# Mutating a minibinder against a bacterial protein-tyrosine-phosphatase

The target is a bacterial protein-tyrosine-phosphatase: MAPSVLFVCLGNICRSPLAEAAFREEARRIHLDAITDSAGTGGWHVDSPPDPRAQAVALKNGVDISALRGRQVQPADYRRFTHLVAMDHDNLANLRRLAPPDATAELSLLLDHVEGRAGQAVADPYFGEDDGFDVTWADVTAGARALAAELQRRRG

The starting binder is: DPDREKMLGLLAQLREAYENGEPVERGESLMYQFFAIFSKLSPRKKRLYREIEKQMYETFGAIERLAQ

The two are predicted to dock like this:
Amino acid sequence: MAPSVLFVCLGNICRSPLAEAAFREEARRIHLDAITDSAGTGGWHVDSPPDPRAQAVALKNGVDISALRGRQVQPADYRRFTHLVAMDHDNLANLRRLAPPDATAELSLLLDHVEGRAGQAVADPYFGEDDGFDVTWADVTAGARALAAELQRRRG
Amino acid sequence: DPDREKMLGLLAQLREAYENGEPVERGESLMYQFFAIFSKLSPRKKRLYREIEKQMYETFGAIERLAQ
């Protein structure tokens, strides 16, 4: 079965859209055929575009995410996607709490895939310093690269 | 500012929900009500009331962790 990856944070306007963008770019670069999406555990930003600062950091790195819209994780996502990938431990715990009984997706923390970074979270940049979105981009890029390589090895 | 007073009221209710160990669904409802107001604010007011928004998120996070 071809991999399909859903990146998950709380609101789906900052971290998970960036992770989606980074993974889609990396999968394209290494020729990994993977379905890529993102969602939030909370629903109060449904249909909102990504945070302008997230859009800016993505665009600075050559990716336009302005057309993405926030959406909430649904029970069907646990069967439709092979991988649900949380940005932080709260996201992961909430994904586990929300999982339906027939969930089939593998749940993981993004940075668990990065050698030497297991257990680390992609920090929520929303209330942080001005350069926090650059740190977020670096973290999601590291995680996306590691995950894409891992999935490609599994297919081969 | 009436929006400020409403948002502070929602924060107080969210803190009460945390203190009383209320279900996550109550916290979610309060977050929806908060963002129904906050999302419509001007950029200036969003900056002005950022601390209220931050405390909403922190308190909701605490509610979620109680449910884990």

All structures and outcomes here come from computational prediction, and none is measured.

## Trial 1: R50→D and R65→L

Q: How do R50→D and R65→L look for binding?

A: Poor; predicted binding deteriorates sharply. In the starting binder's third helix, R50 lies against target F127, near the like-charged target R53, while R65 forms a salt bridge with target D90. The variant cannot be placed reliably. Leucine cannot keep that bridge, which may outweigh any relief of repulsion by aspartate.

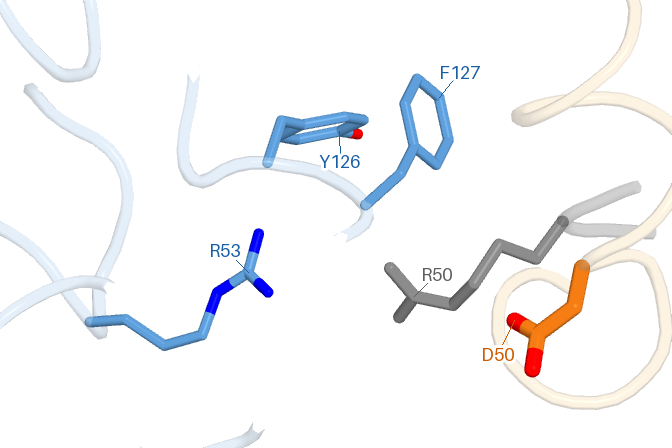
R50→D laid onto the earlier pose, with the old side chain gray, the new one orange, and target R53, Y126 and F127 blue. Each close-up shows one of several predicted models, with close polar atoms joined by dashes; the discussion ignores those that don't recur across predictions.

## Trial 2: Y32→G and E53→P

Q: Do Y32→G and E53→P push affinity up or down?

A: Down, in the prediction. In helix 2, glycine gives up nearly all of Y32's packing against target G43 and W44. In helix 3, proline still meets target F127 but loses E53's hydrogen bond to target Y126. Packing elsewhere slips too, perhaps because both replacements tend to destabilize helices.

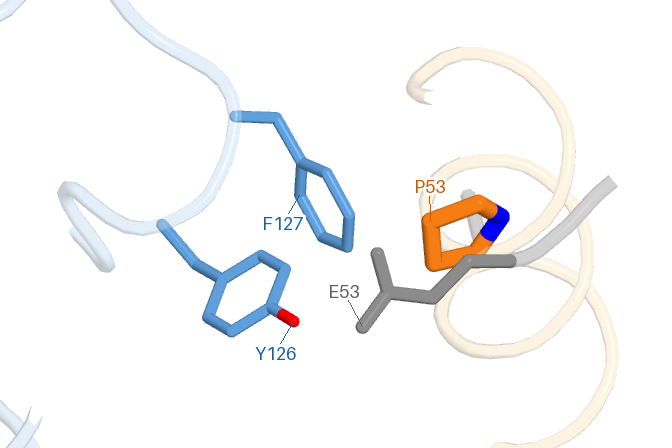
E53→P beside target Y126 and F127.

## Trial 3: F60→Y

Q: Would F60→Y tighten or loosen the grip on the target?

A: Tighten it, as modelled, and this becomes the running best. Either ring rests against target W44 from helix 3, and binder R50 gains a hydrogen bond to the backbone of target F127. The added hydroxyl has no evident partner, so the benefit may be indirect.

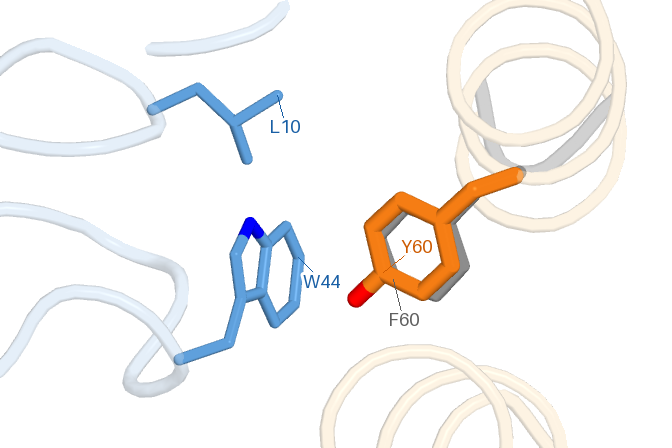
F60→Y with target L10 and W44.

## Trial 4: K54→L, E64→D and R65→Y

Q: What is the expected effect of K54→L, E64→D and R65→Y?

A: They are expected to diminish binding greatly. Along helix 3, L54 still touches target F127, and the shorter D64 keeps the hydrogen bond to target N94. However, Y65 only grazes target D90, and binder R50 loses its hold on target F127. The missing salt bridge is a plausible cause, though no mutation is isolated.

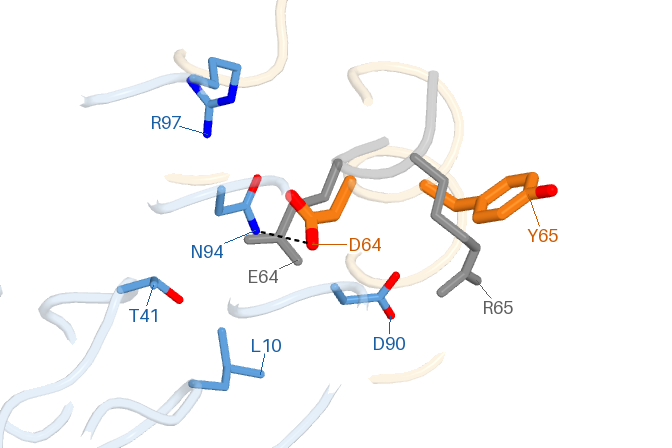
E64→D and R65→Y with target D90, N94 and R97.

## Trial 5: Y60→Q and E64→Y

Q: Should the Y60→Q and E64→Y variant be considered a downgrade from the running best?

A: Yes, a large predicted downgrade. Glutamine removes the ring that lies against target W44, while tyrosine puts bulk where E64 hydrogen-bonds to target N94. Either could hurt, but there is no dependable bound arrangement to show new contacts.

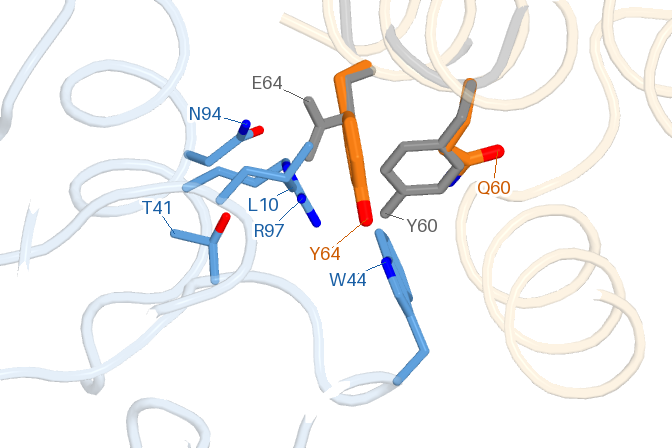
Y60→Q and E64→Y laid onto the earlier pose, with target W44, N94 and R97.

## Trial 6: E53→L

Q: How does E53→L look for binding?

A: Poor; computed binding falls steeply. Leucine still sits against target Y126 and F127, but it cannot accept the hydrogen bond from Y126. Binder Y57 also loses its packing with target Y126, as does binder V24 with target R97. This aromatic patch appears to need a polar partner as well as hydrophobic contact.

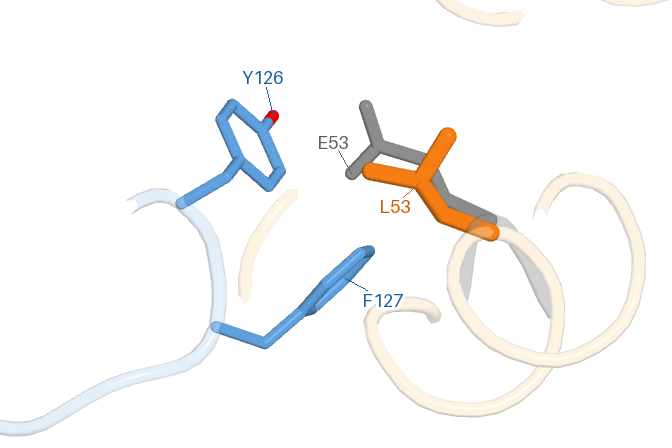
E53→L next to target Y126 and F127.

## Trial 7: E28→T

Q: In your opinion, does E28→T move affinity up or down?

A: Down, by prediction. From helix 2, E28 lightly brushes target T41, W44 and Q72, whereas threonine reaches only W44. Binder Y57 also loses packing against target W44 and Y126. A short, branched side chain may suit this helix less well and shift how the binder sits.

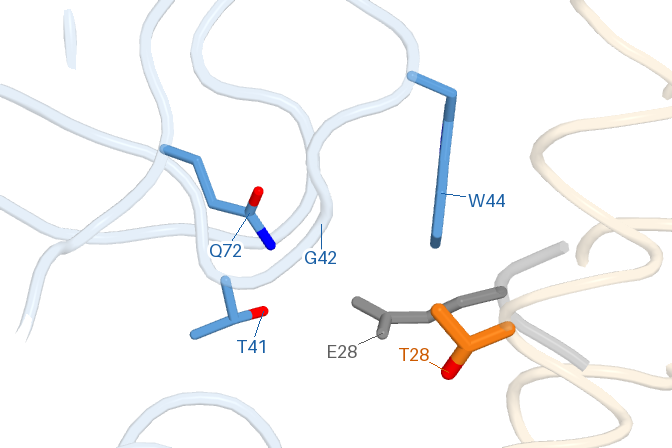
E28→T among target T41, G42, W44 and Q72.

## Trial 8: M31→F and E64→H

Q: Would M31→F and E64→H tighten or loosen the grip?

A: Loosen it considerably, the prediction suggests. The flexible M31 in helix 2 fits against target W44, and E64 bonds to target N94. Rigid rings may fit poorly at either site, but the variant has no trustworthy placement, so the cause stays open.

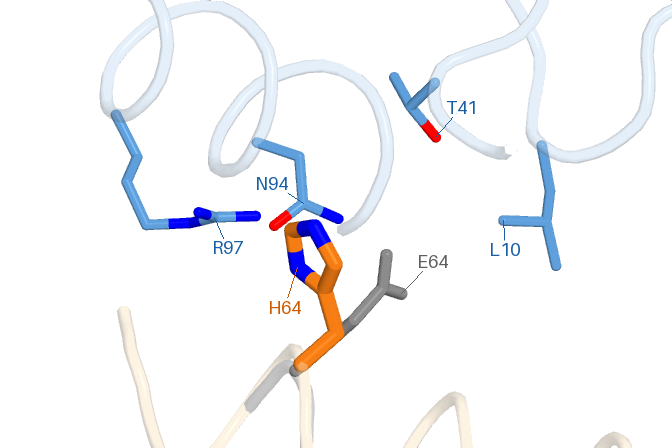
E64→H laid onto the earlier pose, with target L10, T41, N94 and R97.

## Trial 9: A62→K and E64→N

Q: Briefly, what effect should A62→K and E64→N have?

A: They are expected to enhance binding, and both are carried forward. N64 keeps the hydrogen bond to target N94 with less packing, and binder V24 eases away from target R97. Position 62 in helix 3 has no lasting target contact before or after. The contacts do not explain the gain, though removing a negative charge from the region facing target D90 might help.

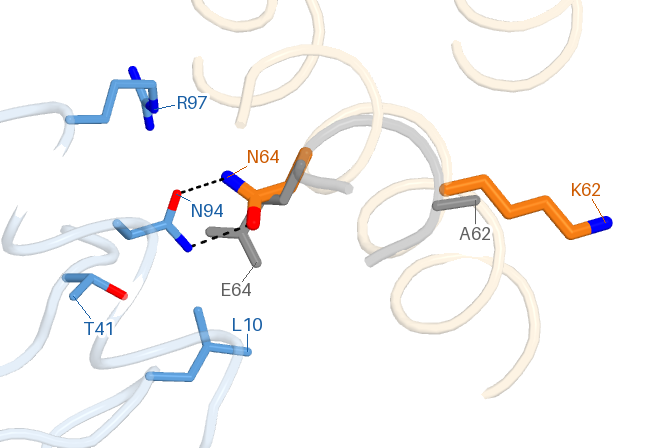
E64→N and A62→K with target L10, T41, N94 and R97.

## Trial 10: M7→L, G27→A and Y32→I

Q: Is the variant with M7→L, G27→A and Y32→I a downgrade from the running best?

A: No, a predicted upgrade, and all three are kept. I32 stays against target W44 but leaves G43. Neither position 7 in helix 1 nor position 27 in helix 2 steadily touches the target, before or after. Binder E28 now packs against target W44 and hydrogen-bonds to target Q72 and the G43 backbone. Alanine may steady the helix, or isoleucine may make room for E28.

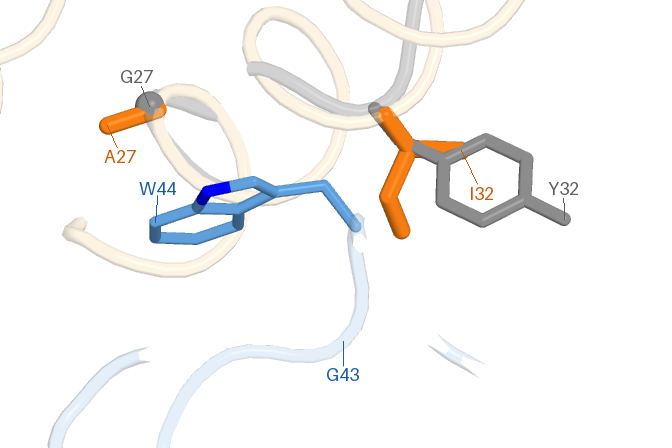
Y32→I and G27→A with target G43 and W44.

## Trial 11: V24→A, E53→L and N64→I

Q: How do V24→A, E53→L and N64→I look for binding?

A: Poor; modelled binding is much weaker. In helix 2, A24 only skims target R97, as valine does. L53 and I64 offer packing but forfeit the hydrogen bonds to target Y126 and N94, and binder Y57 again slips off Y126. Since E53→L is damaging alone, it could account for much of this loss.

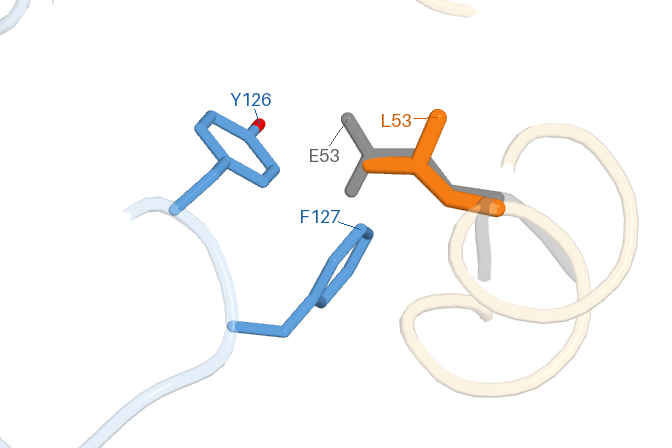
E53→L with target Y126 and F127.

## Trial 12: I32→K

Q: Does I32→K push affinity up or down?

A: Neither direction, it seems from the prediction, so the running best keeps I32. Lysine retains the contact with target W44 and adds one with G43. Its long hydrocarbon stem can probably stand in for isoleucine.

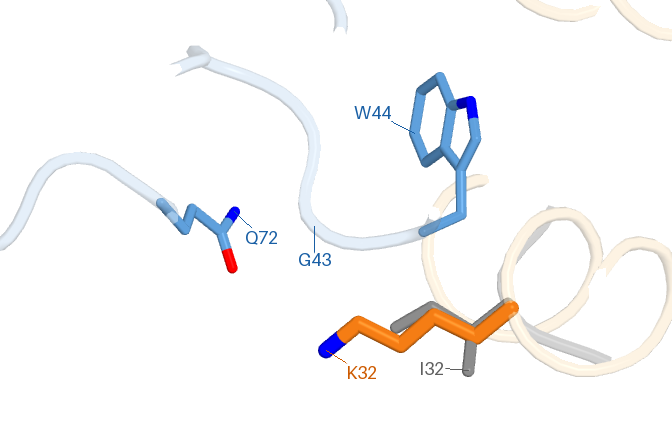
I32→K near target G43, W44 and Q72.

## Trial 13: E28→A and R65→K

Q: Would E28→A and R65→K tighten or loosen the grip?

A: Loosen it greatly, as computed, leaving the binder's position uncertain. Alanine cannot make E28's hydrogen bonds to target G43 and Q72. Lysine keeps R65's positive charge but lacks the broad guanidinium group that pairs with target D90. Either loss could matter.

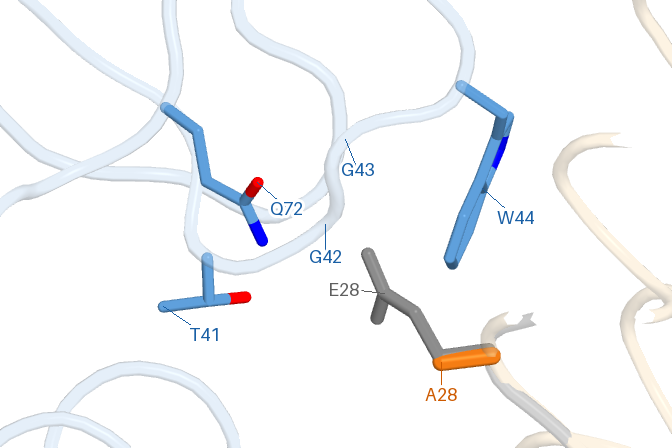
E28→A laid onto the earlier pose, with target G43, W44 and Q72.

## Trial 14: M31→L, N64→Q and R65→N

Q: What is the expected effect of M31→L, N64→Q and R65→N?

A: They are expected to diminish binding sharply. L31 preserves the packing against target W44, and Q64 the hydrogen bond to target N94. The short, neutral N65 scarcely reaches target D90, making the lost salt bridge the likeliest explanation, although the other mutations may contribute.

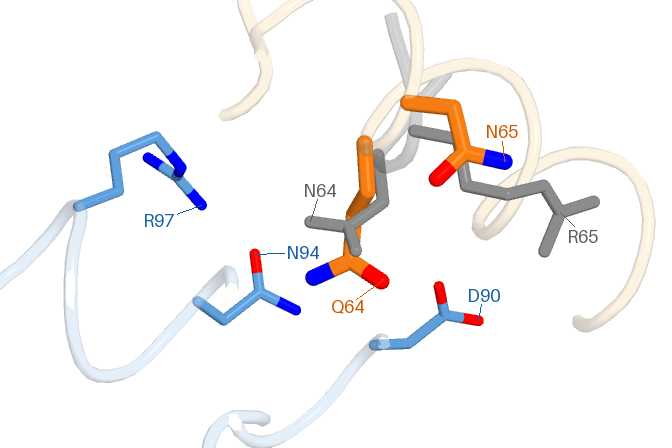
N64→Q and R65→N with target D90, N94 and R97.

## Trial 15: E53→R and A67→V

Q: Should the E53→R and A67→V variant count as a downgrade from the running best?

A: Yes, a large one in the prediction. The binder's new arginine lies against target Y126 and F127 without glutamate's hydrogen bond, and binder R50 loses its packing with F127. Late in helix 3, V67 meets target R97 more fully than alanine does. As with leucine and proline, the lack of a side-chain hydrogen-bond acceptor at position 53 may be the problem.

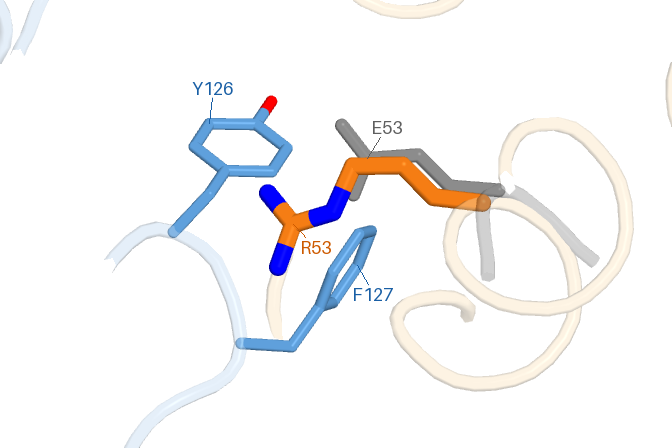
E53→R beside target Y126 and F127.

## Trial 16: I32→M

Q: How does I32→M look for binding?

A: Unremarkable, with predicted binding about unchanged, so I32 stays. Methionine reaches target G43 as well as W44, while binder R50 loses its packing against target F127. Position 32 seems to accept various side chains that can lean on W44.

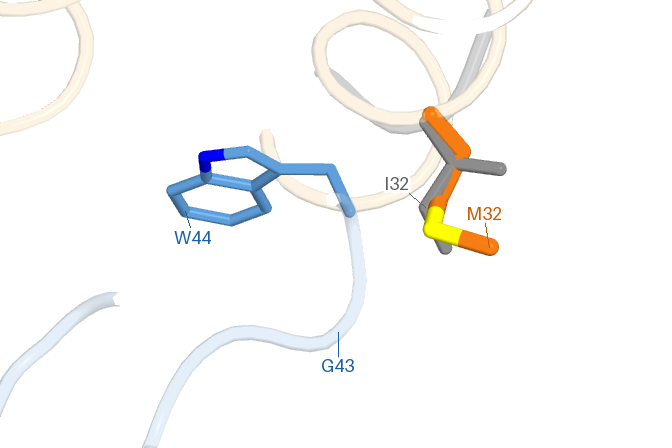
I32→M with target G43 and W44.

## What this target wants from a binder

The overall best design carries M7→L, G27→A, Y32→I, F60→Y, A62→K and E64→N. It has a confidently modelled interface and is predicted to bind far better than the starting binder: DPDREKLLGLLAQLREAYENGEPVERAESLMIQFFAIFSKLSPRKKRLYREIEKQMYETYGKINRLAQ

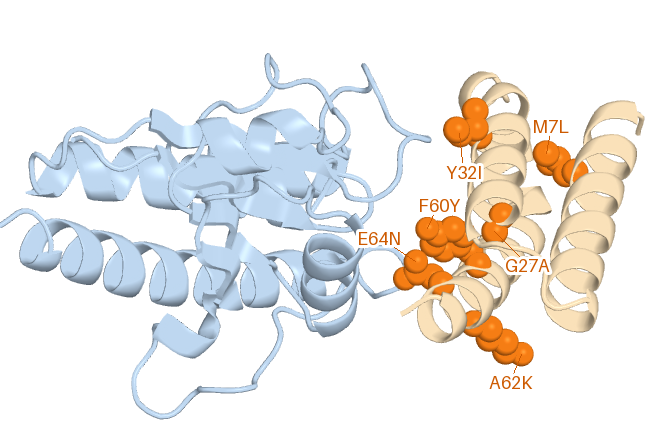
The final complex, with the target pale blue, the binder pale orange, and side chains that differ from the start as orange spheres.

The predictions favor nonpolar and aromatic side chains around the target's loop residue W44, supplied by binder M31, I32, F35, Y57 and Y60. Y57 also hydrogen-bonds to target W44 and H45 and touches L10, Y126 and F127, although its role is not tested by mutation. Tyrosine is preferred over phenylalanine at position 60, while isoleucine, lysine and methionine serve about equally at 32.

Around that patch, they favor specific polar partners on the binder: glutamate at 53 for target Y126, glutamate at 28 for target G43 and Q72, arginine at 65 for target D90, and asparagine at 64 for target N94. Single mutations support the two glutamates, whereas the evidence at 64 and 65 comes only from combined changes.

The predictions argue against trading these polar contacts for packing alone or shortening E28. Variants that put rings at 64 or 65, or glycine and proline into the contacting helices, also fare poorly, though none of those changes is tested alone.